# Mutating a nanobody against the sulfurtransferase TusA

The target, TusA from Alphaproteobacteria: MQKQLFDFTGLKCPLPVLKARRALKSMAIGQLAEITADDPAAPIDFQHFCETSGHMLEQQSEQDGLFTFLIRKSNE

The starting nanobody, numbered sequentially rather than by an antibody scheme: EVQLVESGGGLVQAGGSLRLSCAASGFTLSKYTGYWYRQAPGKEREWVAAIYGPTFTQYADSVKGRFTISRDNSKNTVYLQMNSLKPEDTAVYYCNVFEFSDDDGYIEYWGQGTQVTVSS

Co-folded model of the target and the binder:
């Protein structure tokens, strides 16, 4: 299964989550988005977004200020 | 009308402490991520800390271990406890929330800010 990749580095809150929300709207249920961001607020922003939207945050990681989020489109 | 009002700023010696408050009116603050930002003269606004729900807090590396964000839902208020203050913490501190809008946009709400000055 191929992930859809999104590079939101250089963007500041709330733009990474806003763009993730827009991207997920066009995806089919069950598809996976891999999102990269370097805004220090990204982890709490994506936690909040996934919890309220119902999309599944399946994994997150950090290396040297670069965050990666794996988000499964889980509802409309 | 949605309002955020910061208070608790002031002048403090390096190593001292201050507690900032952000009182919200016109909406239920606990439904949103609460943010603290700061801006020093001539610099870009910098994220400091955030709180969401009962257990999620996050801090900028420059303040970890020194600052604590908390929330009192009965007072619709977010706090920032600042300990071990340094001159480089001198800034206007703002609280902020945002919400998504139906047109794939967002709306931000900012307070007026409260000045924190840390003397050496």

All structures and binding outcomes here are computed predictions, and none has been measured.

## 1. Y52T and Q58D

With Y52T and Q58D in CDR2, the mutant is a better predicted binder than the starting design and becomes the incumbent. The binder's Y52 lies against target I44 and H48 and hydrogen-bonds to E51. The shorter threonine gives up E51 and bonds to H48 instead, while binder T33 loses its bond to that histidine. D58 stays against target I44 but lacks glutamine's hydrogen bonds to the target backbone. Shorter side chains may sit more comfortably against this helix, though neither mutation can be credited alone.

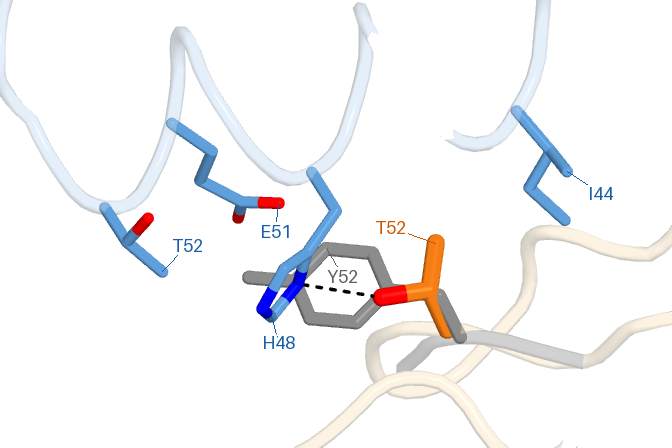
Y52T beside target I44, H48, E51 and T52, with the old side chain in gray, the new one in orange and target residues in blue. Each close-up shows one of several predicted models, with close polar atoms joined by dashes; only those that persist from model to model count as bonds in the text.

## 2. F100Y and E108Q

Two CDR3 mutations, F100Y and E108Q, give a mutant that scores far below the incumbent. The binder's F100 rests against target V17, L18, R21 and F49, a largely nonpolar patch, and tyrosine loses the F49 contact. Position 108 only grazes target C13 and P14 with either residue. The likelier culprit is the added hydroxyl, since burying a polar group without a partner is costly.

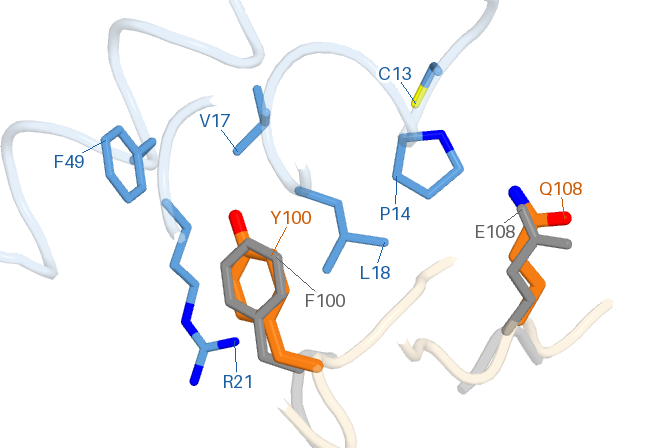
F100Y and E108Q with target C13, P14, V17, L18, R21 and F49.

## 3. D58N and Y106F

The predicted effect of D58N in CDR2 and Y106F in CDR3 is negative. N58 still meets target I44, and F106 covers target P14, L15 and L18 as tyrosine does. The binder gives up a charge and a hydroxyl, but the contacts do not reveal which matters.

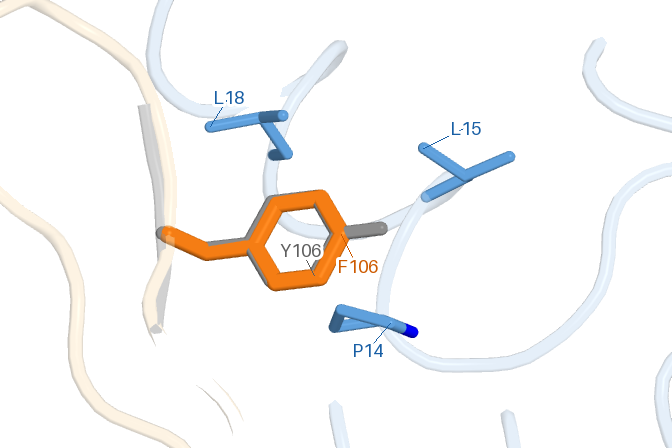
Y106F against target P14, L15 and L18.

## 4. T33I, T57A and E108Q

Combining T33I in CDR1, T57A in CDR2 and E108Q yields a better predicted binder, and all three are carried forward. Where threonine only brushes target H48, isoleucine fits against both D45 and H48. Binder positions 57 and 108 remain peripheral. Fuller packing against the helix is a plausible source of the gain, although T33I is not tested alone. The presence of E108Q here strengthens the suspicion against F100Y in mutant 2.

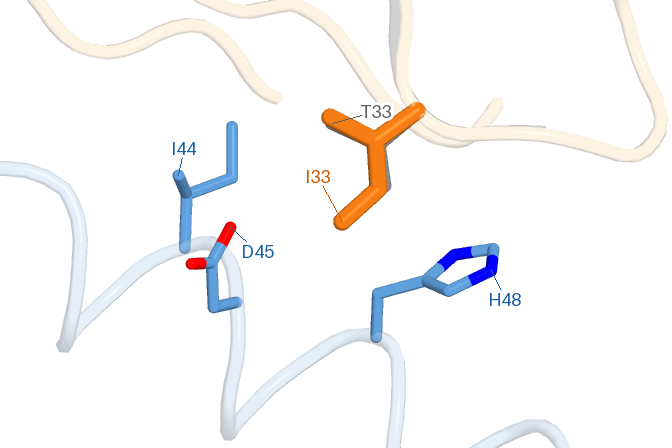
T33I beside target I44, D45 and H48.

## 5. F98H and F100Y

Making two CDR3 rings more polar, with F98H and F100Y, gives a far poorer predicted binder. H98 abandons phenylalanine's contacts with target C13 and P14 and hydrogen-bonds to D45. Y100 also bonds to D45 and leaves R21, while binder D104 loses a salt bridge to R21. The new hydrogen bonds apparently do not repay the lost packing and charge pairing.

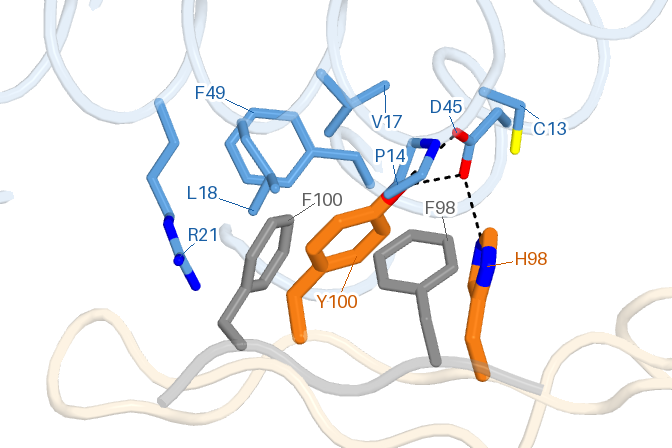
F98H and F100Y among target C13, P14, V17, L18, R21, D45 and F49.

## 6. K31E, F98L and S101R

The mutant carrying K31E in CDR1 with F98L and S101R in CDR3 scores far below the incumbent. Binder position 31 stays at the fringe of target H48. L98 reaches target P14 but no longer C13, and binder F100 loses target F49. R101 gains a backbone hydrogen bond to target R21, but brings positive charge toward an already basic helix. Either the smaller side chain at 98 or that charge could be responsible.

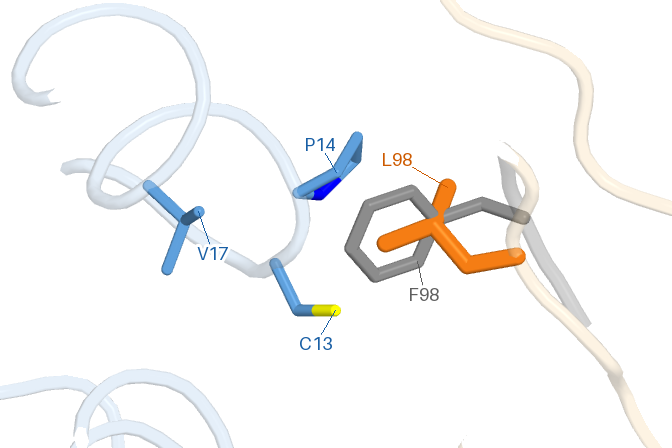
F98L near target C13, P14 and V17.

## 7. I33T and Y106T

Reverting I33T while adding Y106T has a negative predicted effect. T33 loses isoleucine's fit against target D45 and H48, and T106 keeps target P14 and L18 but falls short of L15. Both mutations remove nonpolar surface from the interface, which probably accounts for the decline.

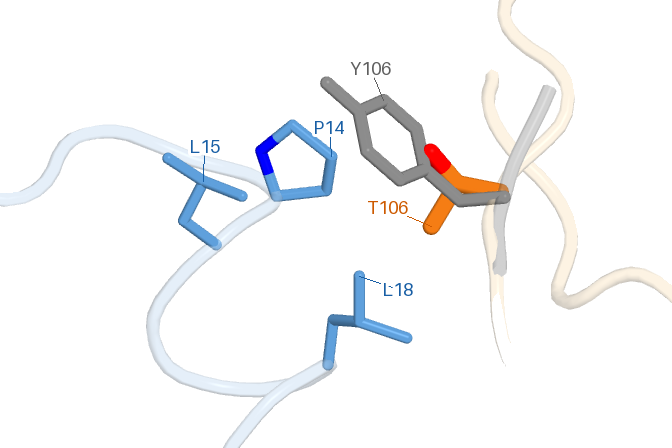
Y106T with target P14, L15 and L18.

## 8. D58L and F100Y

Pairing D58L with F100Y produces a much poorer predicted binder. L58 adds target P43 to its contact with I44, but Y100 loses target V17 and F49. Binder D104 also loses its salt bridges to target R21 and K25. This suggests that a disturbance at position 100 can spread along CDR3, though D58L may contribute.

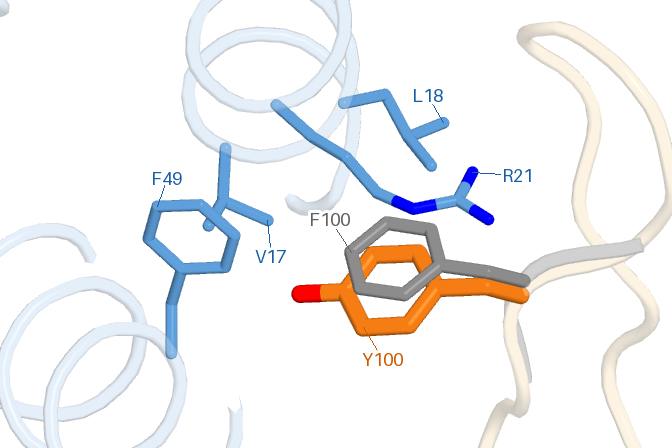
F100Y beside target V17, L18, R21 and F49.

## 9. I33L and D58F

With I33L and D58F, the mutant scores well below the incumbent. Leucine keeps target H48 but loses D45, and F58 touches only target I44, as the much smaller aspartate does. Binder T52 parts from H48 altogether, and binder Y35 no longer packs against D45. The altered shapes may shift how CDR1 and CDR2 meet the helix.

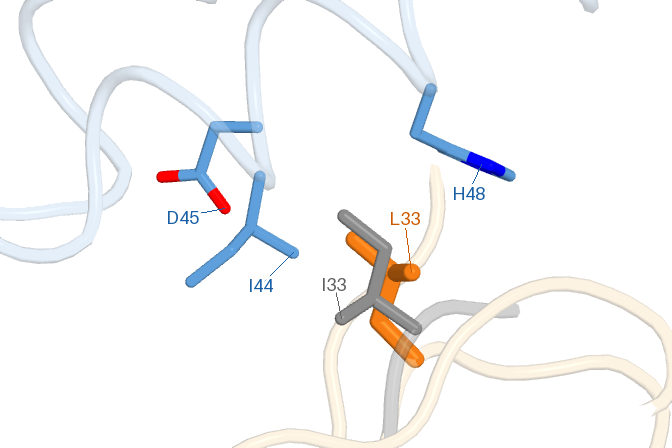
I33L beside target I44, D45 and H48.

## 10. I33L and Y35W

For I33L and Y35W, both in CDR1, the predicted effect is strongly negative. L33 now touches target I44 as well as D45 and H48, and W35 adds target A41 to C13 and D45. However, the hydrogen bond from the tyrosine hydroxyl to D45 disappears. Extra contact seems a poor substitute for a polar partner to this carboxylate, although leucine may share the blame.

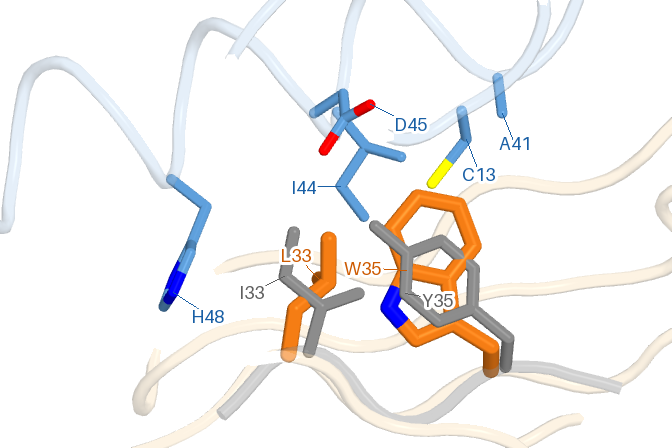
Y35W and I33L with target C13, A41, I44, D45 and H48.

## 11. F56N and D102P

The mutant with F56N in CDR2 and D102P in CDR3 scores above the incumbent and replaces it. N56 largely withdraws from target I44 and Q47, where phenylalanine rests, and position 102 has no lasting target contact before or after. Elsewhere, binder E99 gains packing and a hydrogen bond with target H48 as binder T52 loses its bond there, and binder F98 exchanges target C13 for L18. Proline restricts the backbone and may hold CDR3 in a useful shape, but the two mutations are not separated.

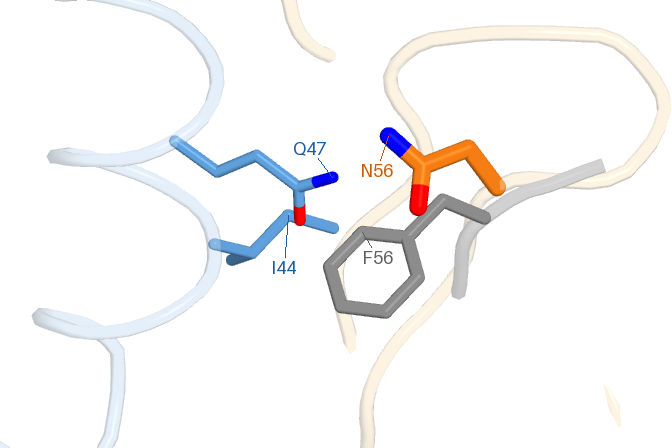
F56N beside target I44 and Q47.

## 12. D58Y and Y106K

Introducing D58Y and Y106K makes a far poorer predicted binder. In the incumbent, D58 touches target I44 and Y106 lies on target L18. The mutant has no reliably predicted placement, so its contacts cannot be read. A bulky ring at 58 and a positive charge near the target's basic helix are both possible liabilities.

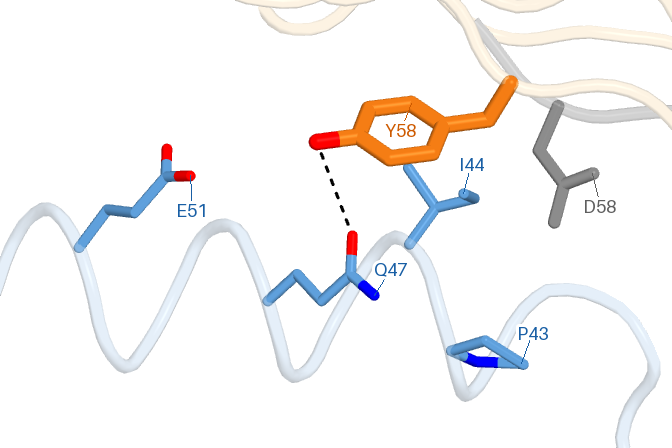
D58Y with target P43, I44, Q47 and E51.

## 13. I33L and Q108H

The predicted effect of I33L with Q108H is also strongly negative. The incumbent's I33 leans on target H48, while Q108 only skims target P14. Again the binding arrangement is too uncertain to interpret. Leucine at 33 has accompanied a large decline with each of its partners, which hints that isoleucine's branching close to the backbone matters.

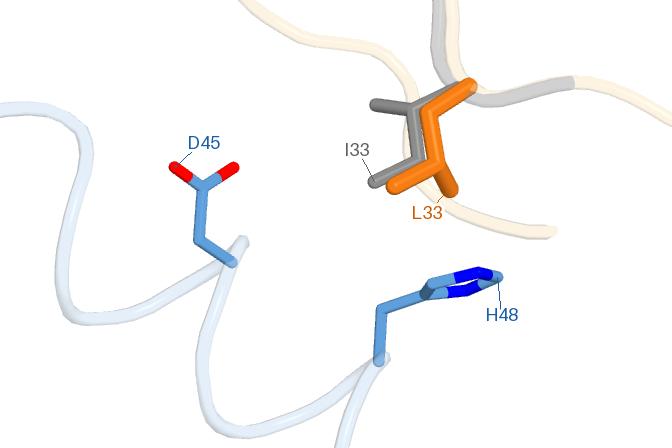
I33L near target D45 and H48, with the mutant laid onto the earlier design's pose.

## 14. D58V, E99N and D104W

Replacing three acidic residues, through D58V, E99N and D104W, leaves the mutant far below the incumbent in score. V58 retains target I44, and N99 keeps a hydrogen bond to target H48 but loses the packing. W104 preserves a backbone bond to target R21 and lies along K25, yet cannot form aspartate's salt bridges with R22 and K25. Losing that charge complementarity is a likely contributor.

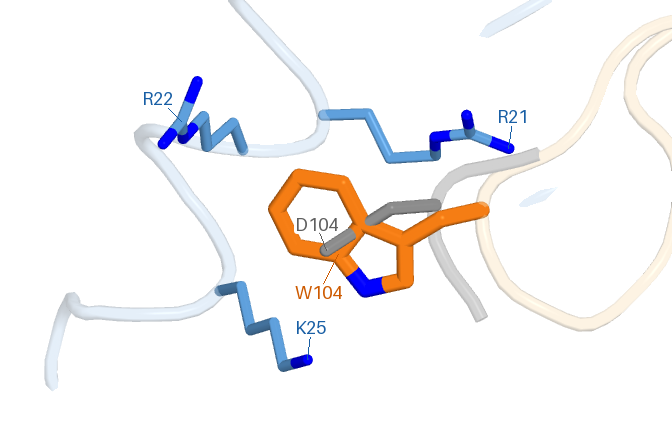
D104W facing target R21, R22 and K25.

## 15. Y35R, F100Y and S101R

Together, Y35R, F100Y and S101R give a much poorer predicted binder. R35 forms a salt bridge with target D45 but lacks the ring's packing against C13 and D45. Y100 keeps phenylalanine's contacts this time, and R101 keeps serine's backbone bond to target R21. Lost packing, a buried hydroxyl or added positive charge could each outweigh the new salt bridge.

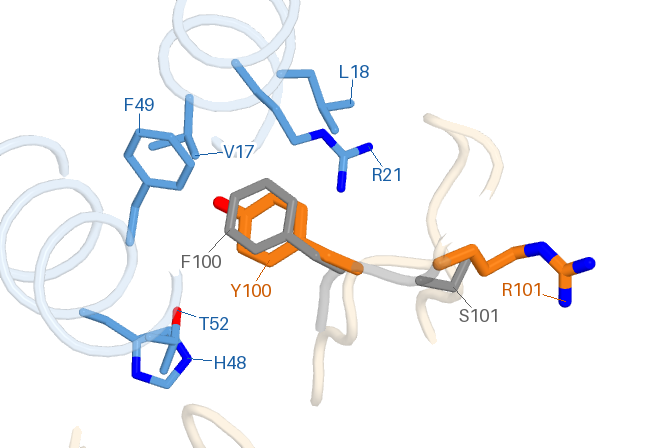
F100Y and S101R with target V17, L18, R21, H48, F49 and T52.

## 16. F98I and F100Y

The F98I and F100Y mutant scores below the incumbent. F98 spans target P14, V17 and L18, whereas isoleucine reaches only P14. Y100 gains P14 but loses L18 and F49, and binder E99 lets go of target H48. The paired phenylalanines appear to cover this nonpolar patch better than their replacements do.

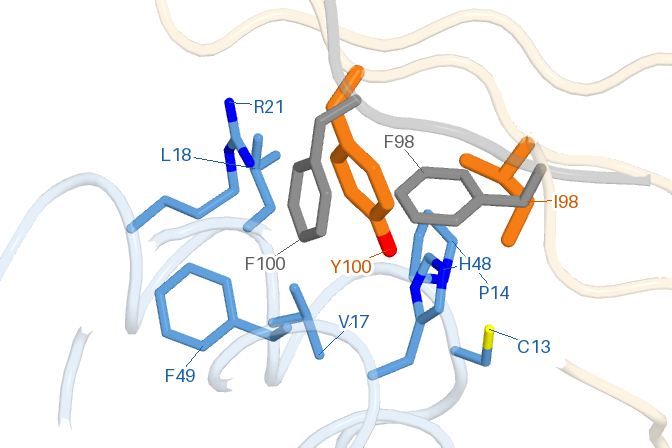
F98I and F100Y among target C13, P14, V17, L18, R21, H48 and F49.

## 17. T52F and D58I

In CDR2, T52F and D58I have a large negative predicted effect. The binder's F52 touches target I44 and H48 just as threonine does, and I58 extends to target A41 and P43. Meanwhile, binder Y35, F98 and E99 lose packing against target D45, L18 and H48, respectively. Added bulk in CDR2 may loosen the fit of the other loops.

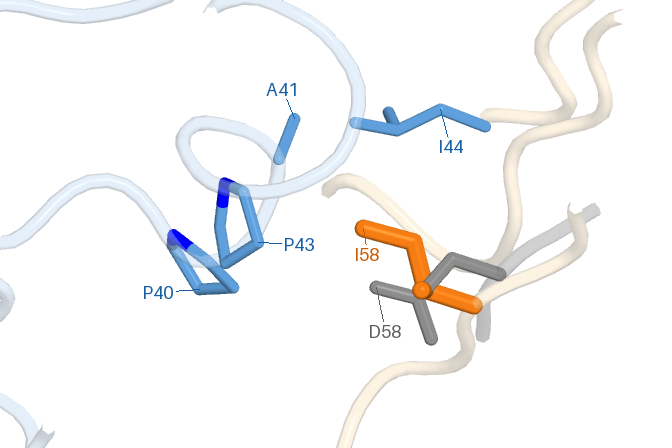
D58I beside target P40, A41, P43 and I44.

## What the predictions favor

The best design is mutant 11, which carries T33I, Y52T, F56N, T57A, Q58D, D102P and E108Q. It is a far better predicted binder than the starting nanobody, and its interface is modelled with confidence.

Its sequence: EVQLVESGGGLVQAGGSLRLSCAASGFTLSKYIGYWYRQAPGKEREWVAAITGPTNADYADSVKGRFTISRDNSKNTVYLQMNSLKPEDTAVYYCNVFEFSPDDGYIQYWGQGTQVTVSS

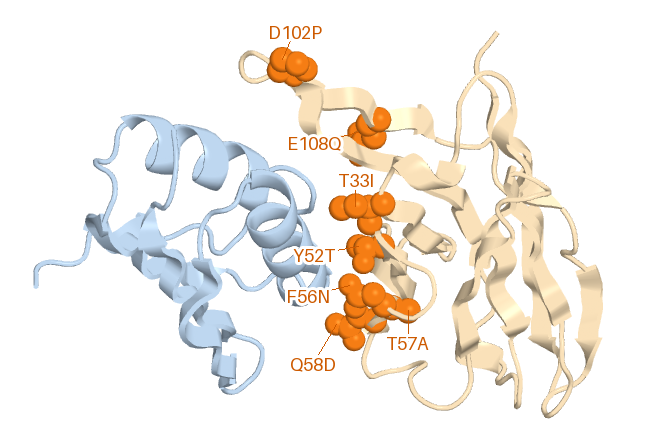
The whole final complex, with the target in pale blue, the binder in pale orange and side chains that differ from the start as orange spheres.

Because every mutant combines mutations, preferences at single positions are inferences. On the target's nonpolar patch of P14, V17, L18 and F49, the predictions favor phenylalanine at binder positions 98 and 100, with tyrosine at 106 alongside. At the basic stretch of target R21, R22 and K25, they favor aspartate at binder 104, supported by backbone hydrogen bonds from CDR3.

On the helix bearing target I44, D45 and H48, they favor tyrosine at binder 35 to pack and donate a hydrogen bond, isoleucine at 33, glutamate at 99, and compact polar residues at 52 and 58, namely threonine and aspartate. Binder W47 and A50, never varied, supply further packing against target P40, A41 and I44.

The predictions weigh against tyrosine at binder 100, leucine at 33, smaller or polar residues at 98, hydrophobic replacements at 58, and new positive charge in CDR3. An added contact is generally not favored when it comes at the cost of the packing and polar pairings already in place.